The target is a DUF551 domain-containing protein from Escherichia coli, possibly just one domain of it, and the binder is a nanobody.

Target sequence: MPEFDGPTPVTPDGWISCSERMPNDAQWCVVNTEYGYYVQCWSEGQGWLGDDISIPKCDVINWMPLPEPPQG

Starting nanobody: QVQLVESGGGLVQAGGSLRLSCGASGTIAAMIALGWYRQASGKQRELVASIIIYLPPTYADSVKGRFTISRDNAKNTVYLQMNSLKPEDTAVYYCKAERYLRGTIYSYWGQGTQVTVSS

Co-folded model of the target and the binder:
């Protein structure tokens, strides 16, 4: 049974593996690492870039687009 | 414009506890991320704890099990409960909030509060 009806888990359906695809250049994302979650911007020439710390590409397990705020 | 003001710092003996507060002039419910950072003298600023919305908090390894970040949206306040303090925790602690709007991250920082842990 696919997970498209009933209560949806917060994390598994939203995370994208780096081996499947990367985000667009300059796209803000949440990255998942063994140390926790970080806000990072993907740069095709430089890898993941953050405001204070940039997460090495090899440390990123998967990513998702930064969620839009609830309407309002 | 969001303004952040930290409070609760001070001098404390090793093994003691402090609770830091970060009061915001605007609503924190709209922020994509809230966090605490610290900078010891002569060192680079480091992440201590953060909350990205809809996700569990992230902690630096050095504080896991001892520090707890929380938020109270009704009071527009972010907290850092610091237990089992060590001299190595001595630093200026900063509150940070991030807003994601129209593809852009806007960051807001407090001025910092000094925490000093004596041995």
């Amino acid at each position: 049974m696919p997970e498209f009806d009933g209560p949806t888990p917060v994390t598994p359906d939203g995370w994208i593996s780096c081996s499947e695809r990367m985000p667009n250049d300059a796209q803000w994302c949440v990255v998942n690492t063994e140390y926790g979650y970080y806000v990072q911007c993907w740069s095709e020439g430089q890898g993941w870039l953050g405001d204070d710390i940039s997460i090495p590409k090899c440390d990123v397990i998967n990513w998702m687009p930064l969620p839009e705020p609830p309407q309002g | 414009q969001v303004q952040l003001v930290e409070s609760g710092g001070g001098l404390v003996q090793a093994g003691g506890s402090l609770r830091l507060s970060c009061g915001a002039s605007g609503t924190i419910a709209a922020m994509i991320a809230l966090g605490w950072y610290r900078q010891a003298s002569g060192k680079q600023r480091e992440l201590v704890a953060s909350i990205i919305i809809y996700l569990p908090p992230t902690y630096a390894d050095s504080v896991k099990g001892r520090f707890t970040i929380s938020r109270d949206n009704a009071k527009n306040t972010v907290y850092l409960q610091m237990n089992s303090l060590k001299p190595e925790d001595t630093a200026v602690y900063y509150c940070k909030a991030e807003r994601y709007l129209r593809g852009t991250i806007y960051s807001y920082w407090g001025q910092g509060t000094q925490v000093t842990v004596s041995s």

The target's site takes in strand residues W28, V30 and G36 to V39, with loop residues W15, Y35, D51, D52, L66 to P70 and G72. Numbering is sequential along each chain, without an antibody scheme. All structures and binding effects here are predicted by computer, and none is measured in a laboratory.

Each step changes the nanobody and compares it with the baseline, the best design so far. We begin with the starting sequence, which has no reliably modelled position on the target.

What happens if we make I52L and Y54F, both in CDR2? Predicted affinity is lower, so neither is kept. One change moves a side-chain branch and the other removes a hydroxyl. With no dependable complex before or after, contacts cannot tell us which matters.

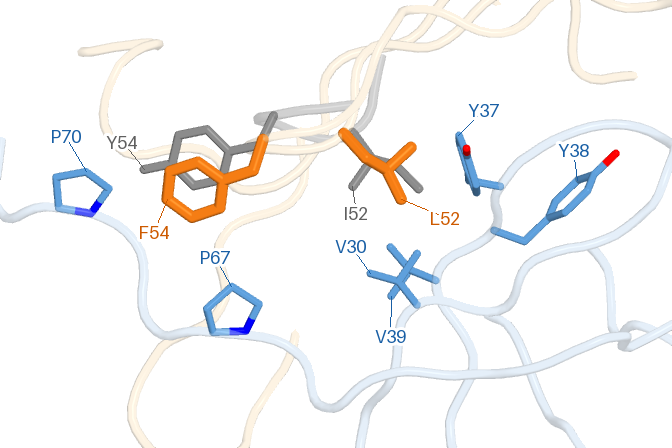
I52L and Y54F near target V30, Y37, Y38, V39, P67 and P70, with old side chains gray, new ones orange and target residues blue. These views use one predicted model apiece and draw its polar contacts as dashes; the text follows the consensus of the predictions, so the two can differ.

How about I32L in CDR1 with T58R in CDR2? The variant is a poorer predicted binder and is dropped. Leucine reshapes a hydrophobic side chain, while arginine puts a long, positive one in place of a small alcohol. The binding mode stays uncertain, leaving the cause open.

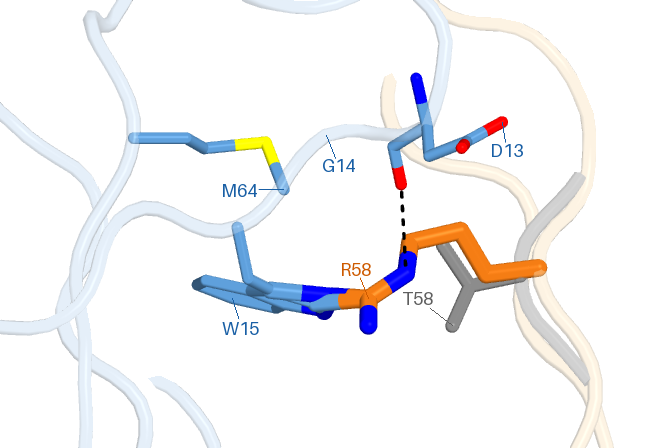
T58R with target D13, G14, W15 and M64.

What does I105Q do in CDR3? It is expected to hurt, and I105 stays. Glutamine brings a polar amide to a hydrophobic position. That could be the cost, but there are no trustworthy contacts to check.

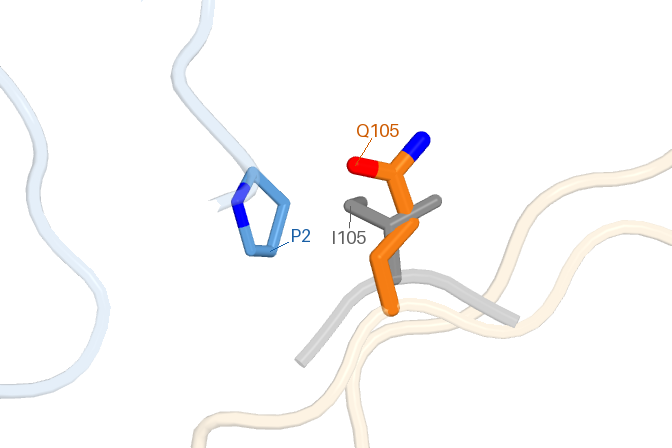
I105Q with target P2.

Suppose we make P56L in CDR2? The result is a predicted loss, so we keep proline. Its ring restricts the backbone, and leucine may loosen the loop, though neither version settles convincingly on the target.

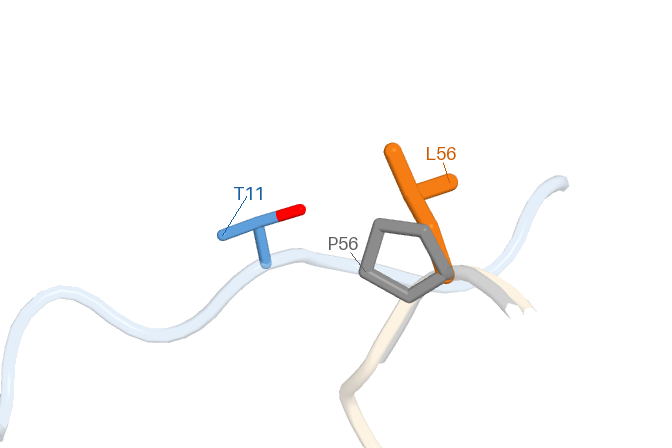
P56L with target T11.

What about A33S in CDR1 together with T58N in CDR2? Predicted affinity is lower, and both are discarded. The pair adds polarity, but the model still cannot place the nanobody with confidence, so neither change can be singled out.

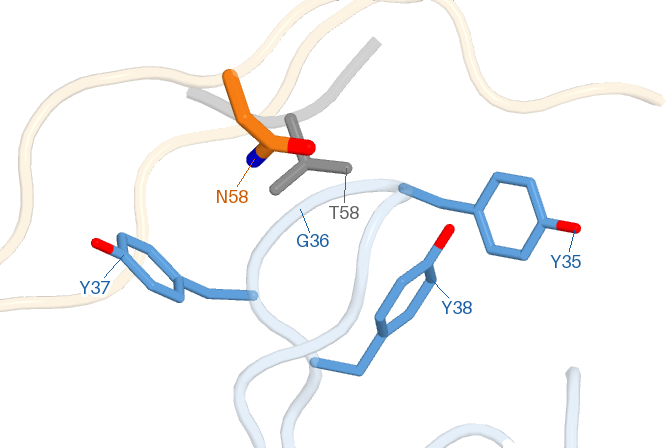
T58N with target Y35, G36, Y37 and Y38.

How does L55W fare in CDR2? It makes a poorer predicted binder, and L55 remains. Tryptophan offers more hydrophobic surface but needs much more room. Without a credible complex, we cannot say whether size is the problem.

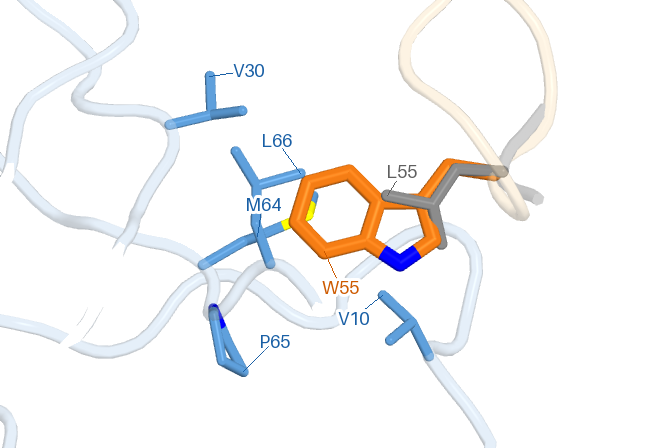
L55W with target V10, V30, M64, P65 and L66.

What follows from A30S in CDR1 and E98L in CDR3? This is a large predicted gain, and the pair becomes the baseline. We now have a complex worth interpreting: binder L98 packs against target V39, while binder S30 only grazes target P69 and P70. Leucine suits a valine neighbor, whereas glutamate would bring a negative charge to that nonpolar spot, on a site that already carries D51 and D52. E98L is thus the likelier cause, although this step does not separate the two.

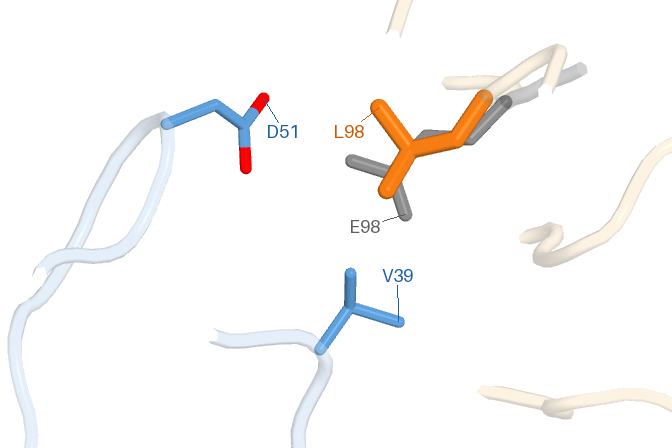
E98L with target V39 and D51.

What if we reverse one change with S30A and add I53R in CDR2? Predicted affinity is much lower, and the baseline stands. In it, binder I53 rests on target P67 and P69, and S30 brushes P69 and P70. The variant has no reliable placement. Proline rings offer a nonpolar surface that plausibly suits isoleucine better than charged arginine, but either change could contribute.

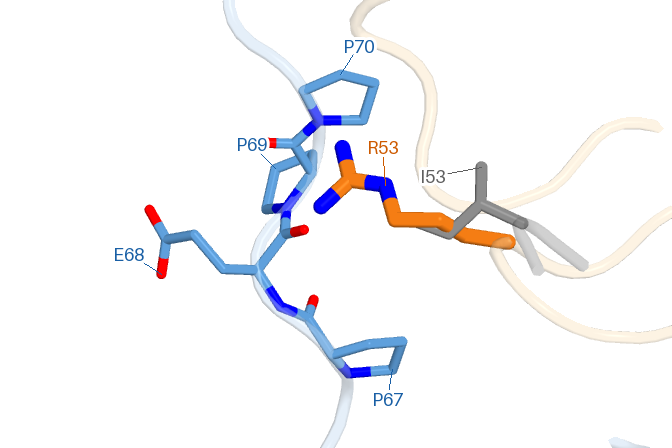
I53R with target P67, E68, P69 and P70.

And S30A paired with A33S, both in CDR1? Predicted affinity is essentially unchanged, so we keep the baseline. Binder A30 still grazes target P69 but no longer P70, and S33 gives up alanine's faint contact with target V39. Binder Y54 also loses its hydrogen bond to the backbone of target E68. Unless these changes offset each other, serine at 30 matters little. That points to E98L for the earlier predicted gain and to I53R for the loss that followed.

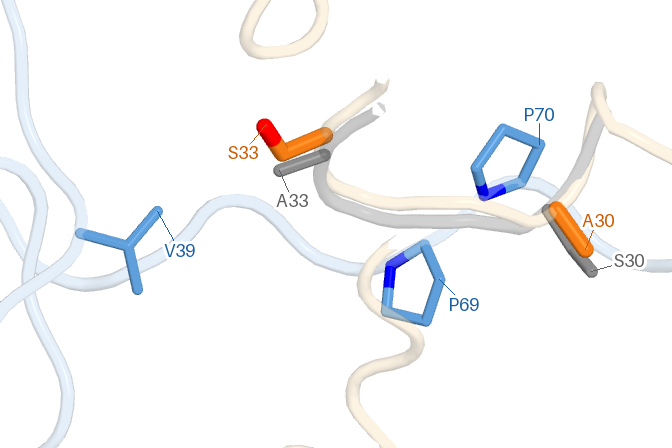
S30A and A33S with target V39, P69 and P70.

What comes of I32F in CDR1 with L98V in CDR3? They are expected to hurt badly, and neither is carried forward. Binder I32 packs against target L66 and P67, and L98 against V39, but after the changes the arrangement becomes uncertain. Phenylalanine may be too bulky, or valine too short. Both are hydrophobic, which suggests that shape matters here as well.

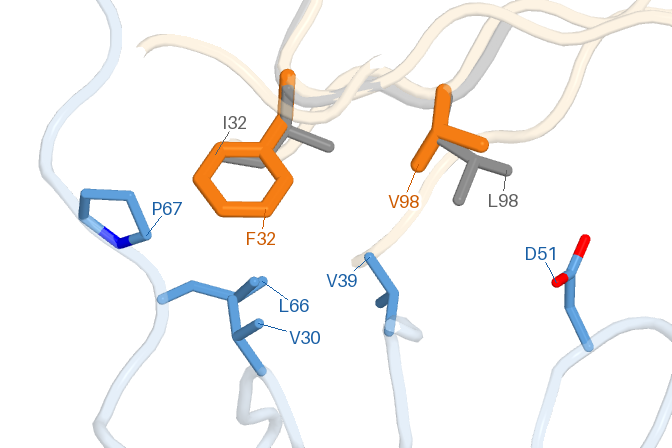
I32F and L98V with target V30, V39, D51, L66 and P67.

What is the effect of T58E in CDR2? It brings a large predicted loss, and T58 stays. Threonine lies against target G36 and hydrogen-bonds to the backbone of target Y37. Glutamate packs against both residues but loses that bond, and a new hydrogen bond from the backbone of binder G103 to target W28 does not make up for the change. A short, neutral hydroxyl seems to suit this strand. The arginine and asparagine variants fit that reading, though each carried a second change.

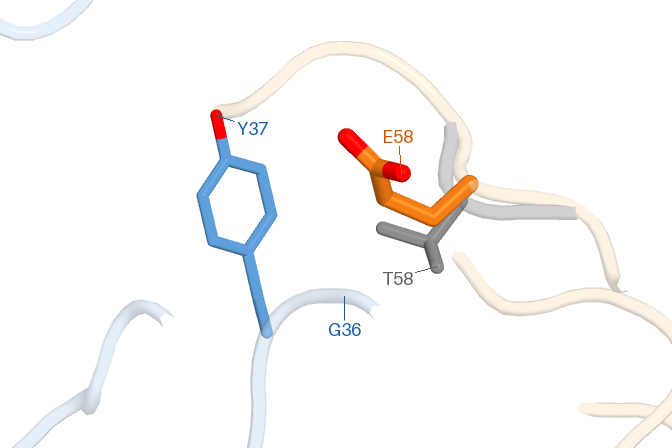
T58E with target G36 and Y37.

What about K96R, at the base of CDR3? The variant is a far poorer predicted binder, so lysine is retained. Binder K96 forms a salt bridge with target D51, whereas with arginine the nanobody cannot be placed reliably. Both are positive, so charge alone is not enough. Arginine's broad, flat tip may not fit where lysine's compact amine does.

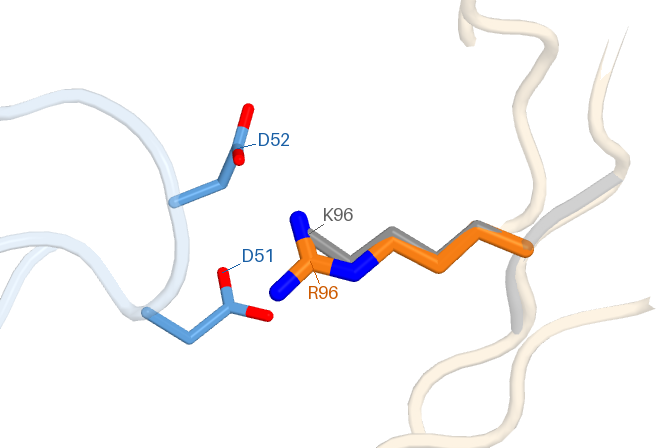
K96R with target D51 and D52.

How does I105M do in CDR3? Predicted affinity is higher, and M105 joins the baseline. Both side chains pack against target W28, while binder I32 loses its packing on target L66 and P67, so the contacts alone do not explain the result. Flexible, sulfur-containing methionine may settle better on the tryptophan ring. Glutamine has a similar reach but was a predicted loss in the starting design, which hints that nonpolar character counts too.

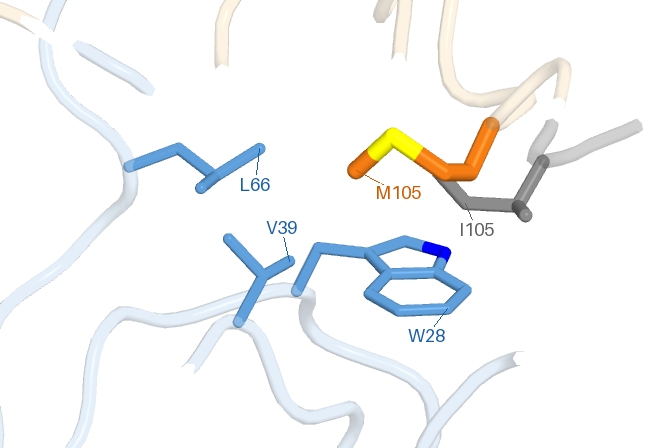
I105M with target W28, V39 and L66.

What if we make A29L and A33M, both in CDR1? This is a better predicted binder, and both changes are kept. Binder A29 only brushes target P70, while L29 lightly reaches P69 and G72 as well. Binder M33, like the alanine before it, just grazes target V39, and binder I32 regains its packing on target L66. The larger side chains may help seat the loop, but their contacts are faint and neither can take the credit alone.

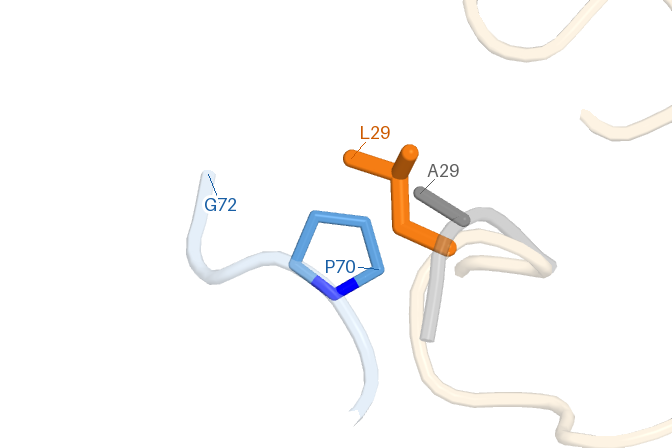
A29L with target P70 and G72.

Where do L98N and M105G, both in CDR3, take us? Predicted affinity is far lower, and we reject the pair. Binder L98 packs against target V39 and M105 against W28, but the variant has no convincing binding mode. Asparagine makes one position polar, and glycine removes the other's side chain. Losing either hydrophobic contact could plausibly account for the result.

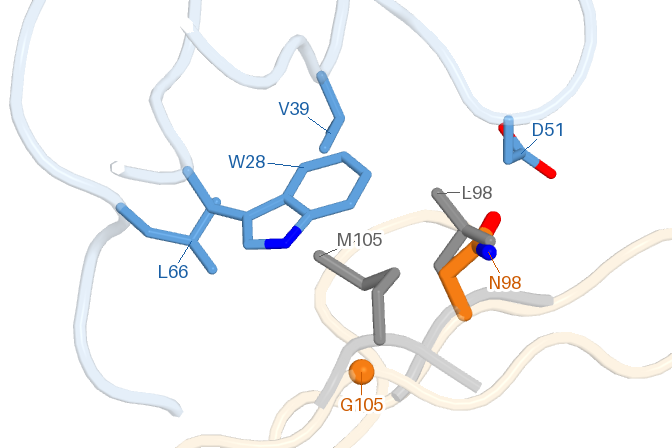
L98N and M105G with target W28, V39, D51 and L66.

What do I52P and L55I do in CDR2? They produce a large predicted loss, leaving the baseline as it is. Binder I52 nestles against target V30, Y37, Y38 and V39, and binder L55 against target W15 and Y37. Once they are changed, the complex is no longer dependable. Proline may distort the backbone, and isoleucine's branch near the backbone may spoil the fit at 55, but we cannot separate these effects.

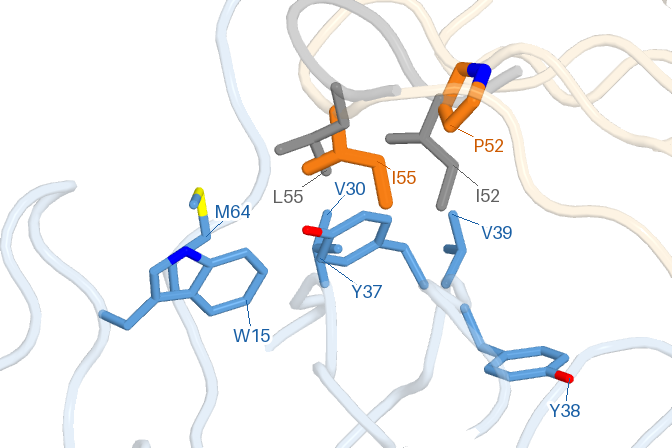
I52P and L55I with target W15, V30, Y37, Y38, V39 and M64.

The best design overall carries A29L, A30S, A33M, E98L and I105M. It is a far better predicted binder than the start, with moderate confidence in its modelled interface.

Final nanobody: QVQLVESGGGLVQAGGSLRLSCGASGTILSMIMLGWYRQASGKQRELVASIIIYLPPTYADSVKGRFTISRDNAKNTVYLQMNSLKPEDTAVYYCKALRYLRGTMYSYWGQGTQVTVSS

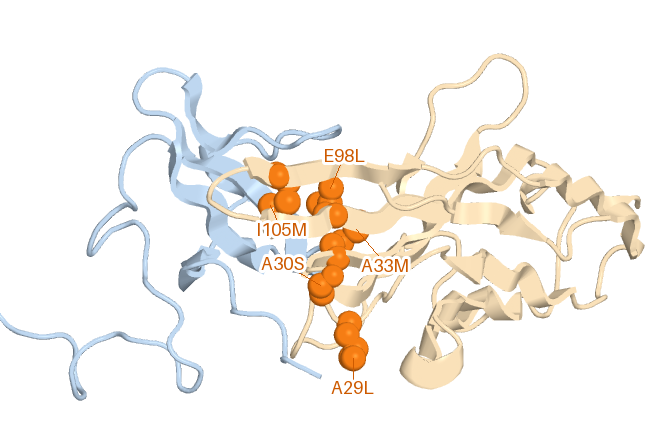
The whole final complex, with the target pale blue, the binder pale orange and side chains that differ from the start as orange spheres.

So what does this target want? The predictions favor well-fitted hydrophobic side chains over its strands and proline-rich tail. In CDR3, that means leucine at 98 against target V39 and methionine at 105 against W28, with binder Y100 covering target W28 and L66. In CDR1, I32 meets target V39 and L66, and larger nonpolar residues at 29 and 33 are favored as a pair. In CDR2, I52, L55 and P56 gather around target Y37, while I53 and Y54 lie on the tail's prolines.

The favored polar contacts are specific. Threonine at 58 hydrogen-bonds to the backbone of target Y37, and tyrosine at 54 to that of E68. Lysine at 96 forms salt bridges with target D51 and D52 in the final model. Binder S107 and framework Y37 hydrogen-bond to D51 and D52 respectively, though they, like Y100, are never varied.

The predictions argue most clearly against glutamate at 58 and arginine at 96. Less directly, they disfavor charged or polar residues at 53, 98 and 105, and reshaping the hydrophobic residues of CDR2. Even a conservative change can be a predicted loss here, so match shape as carefully as chemistry.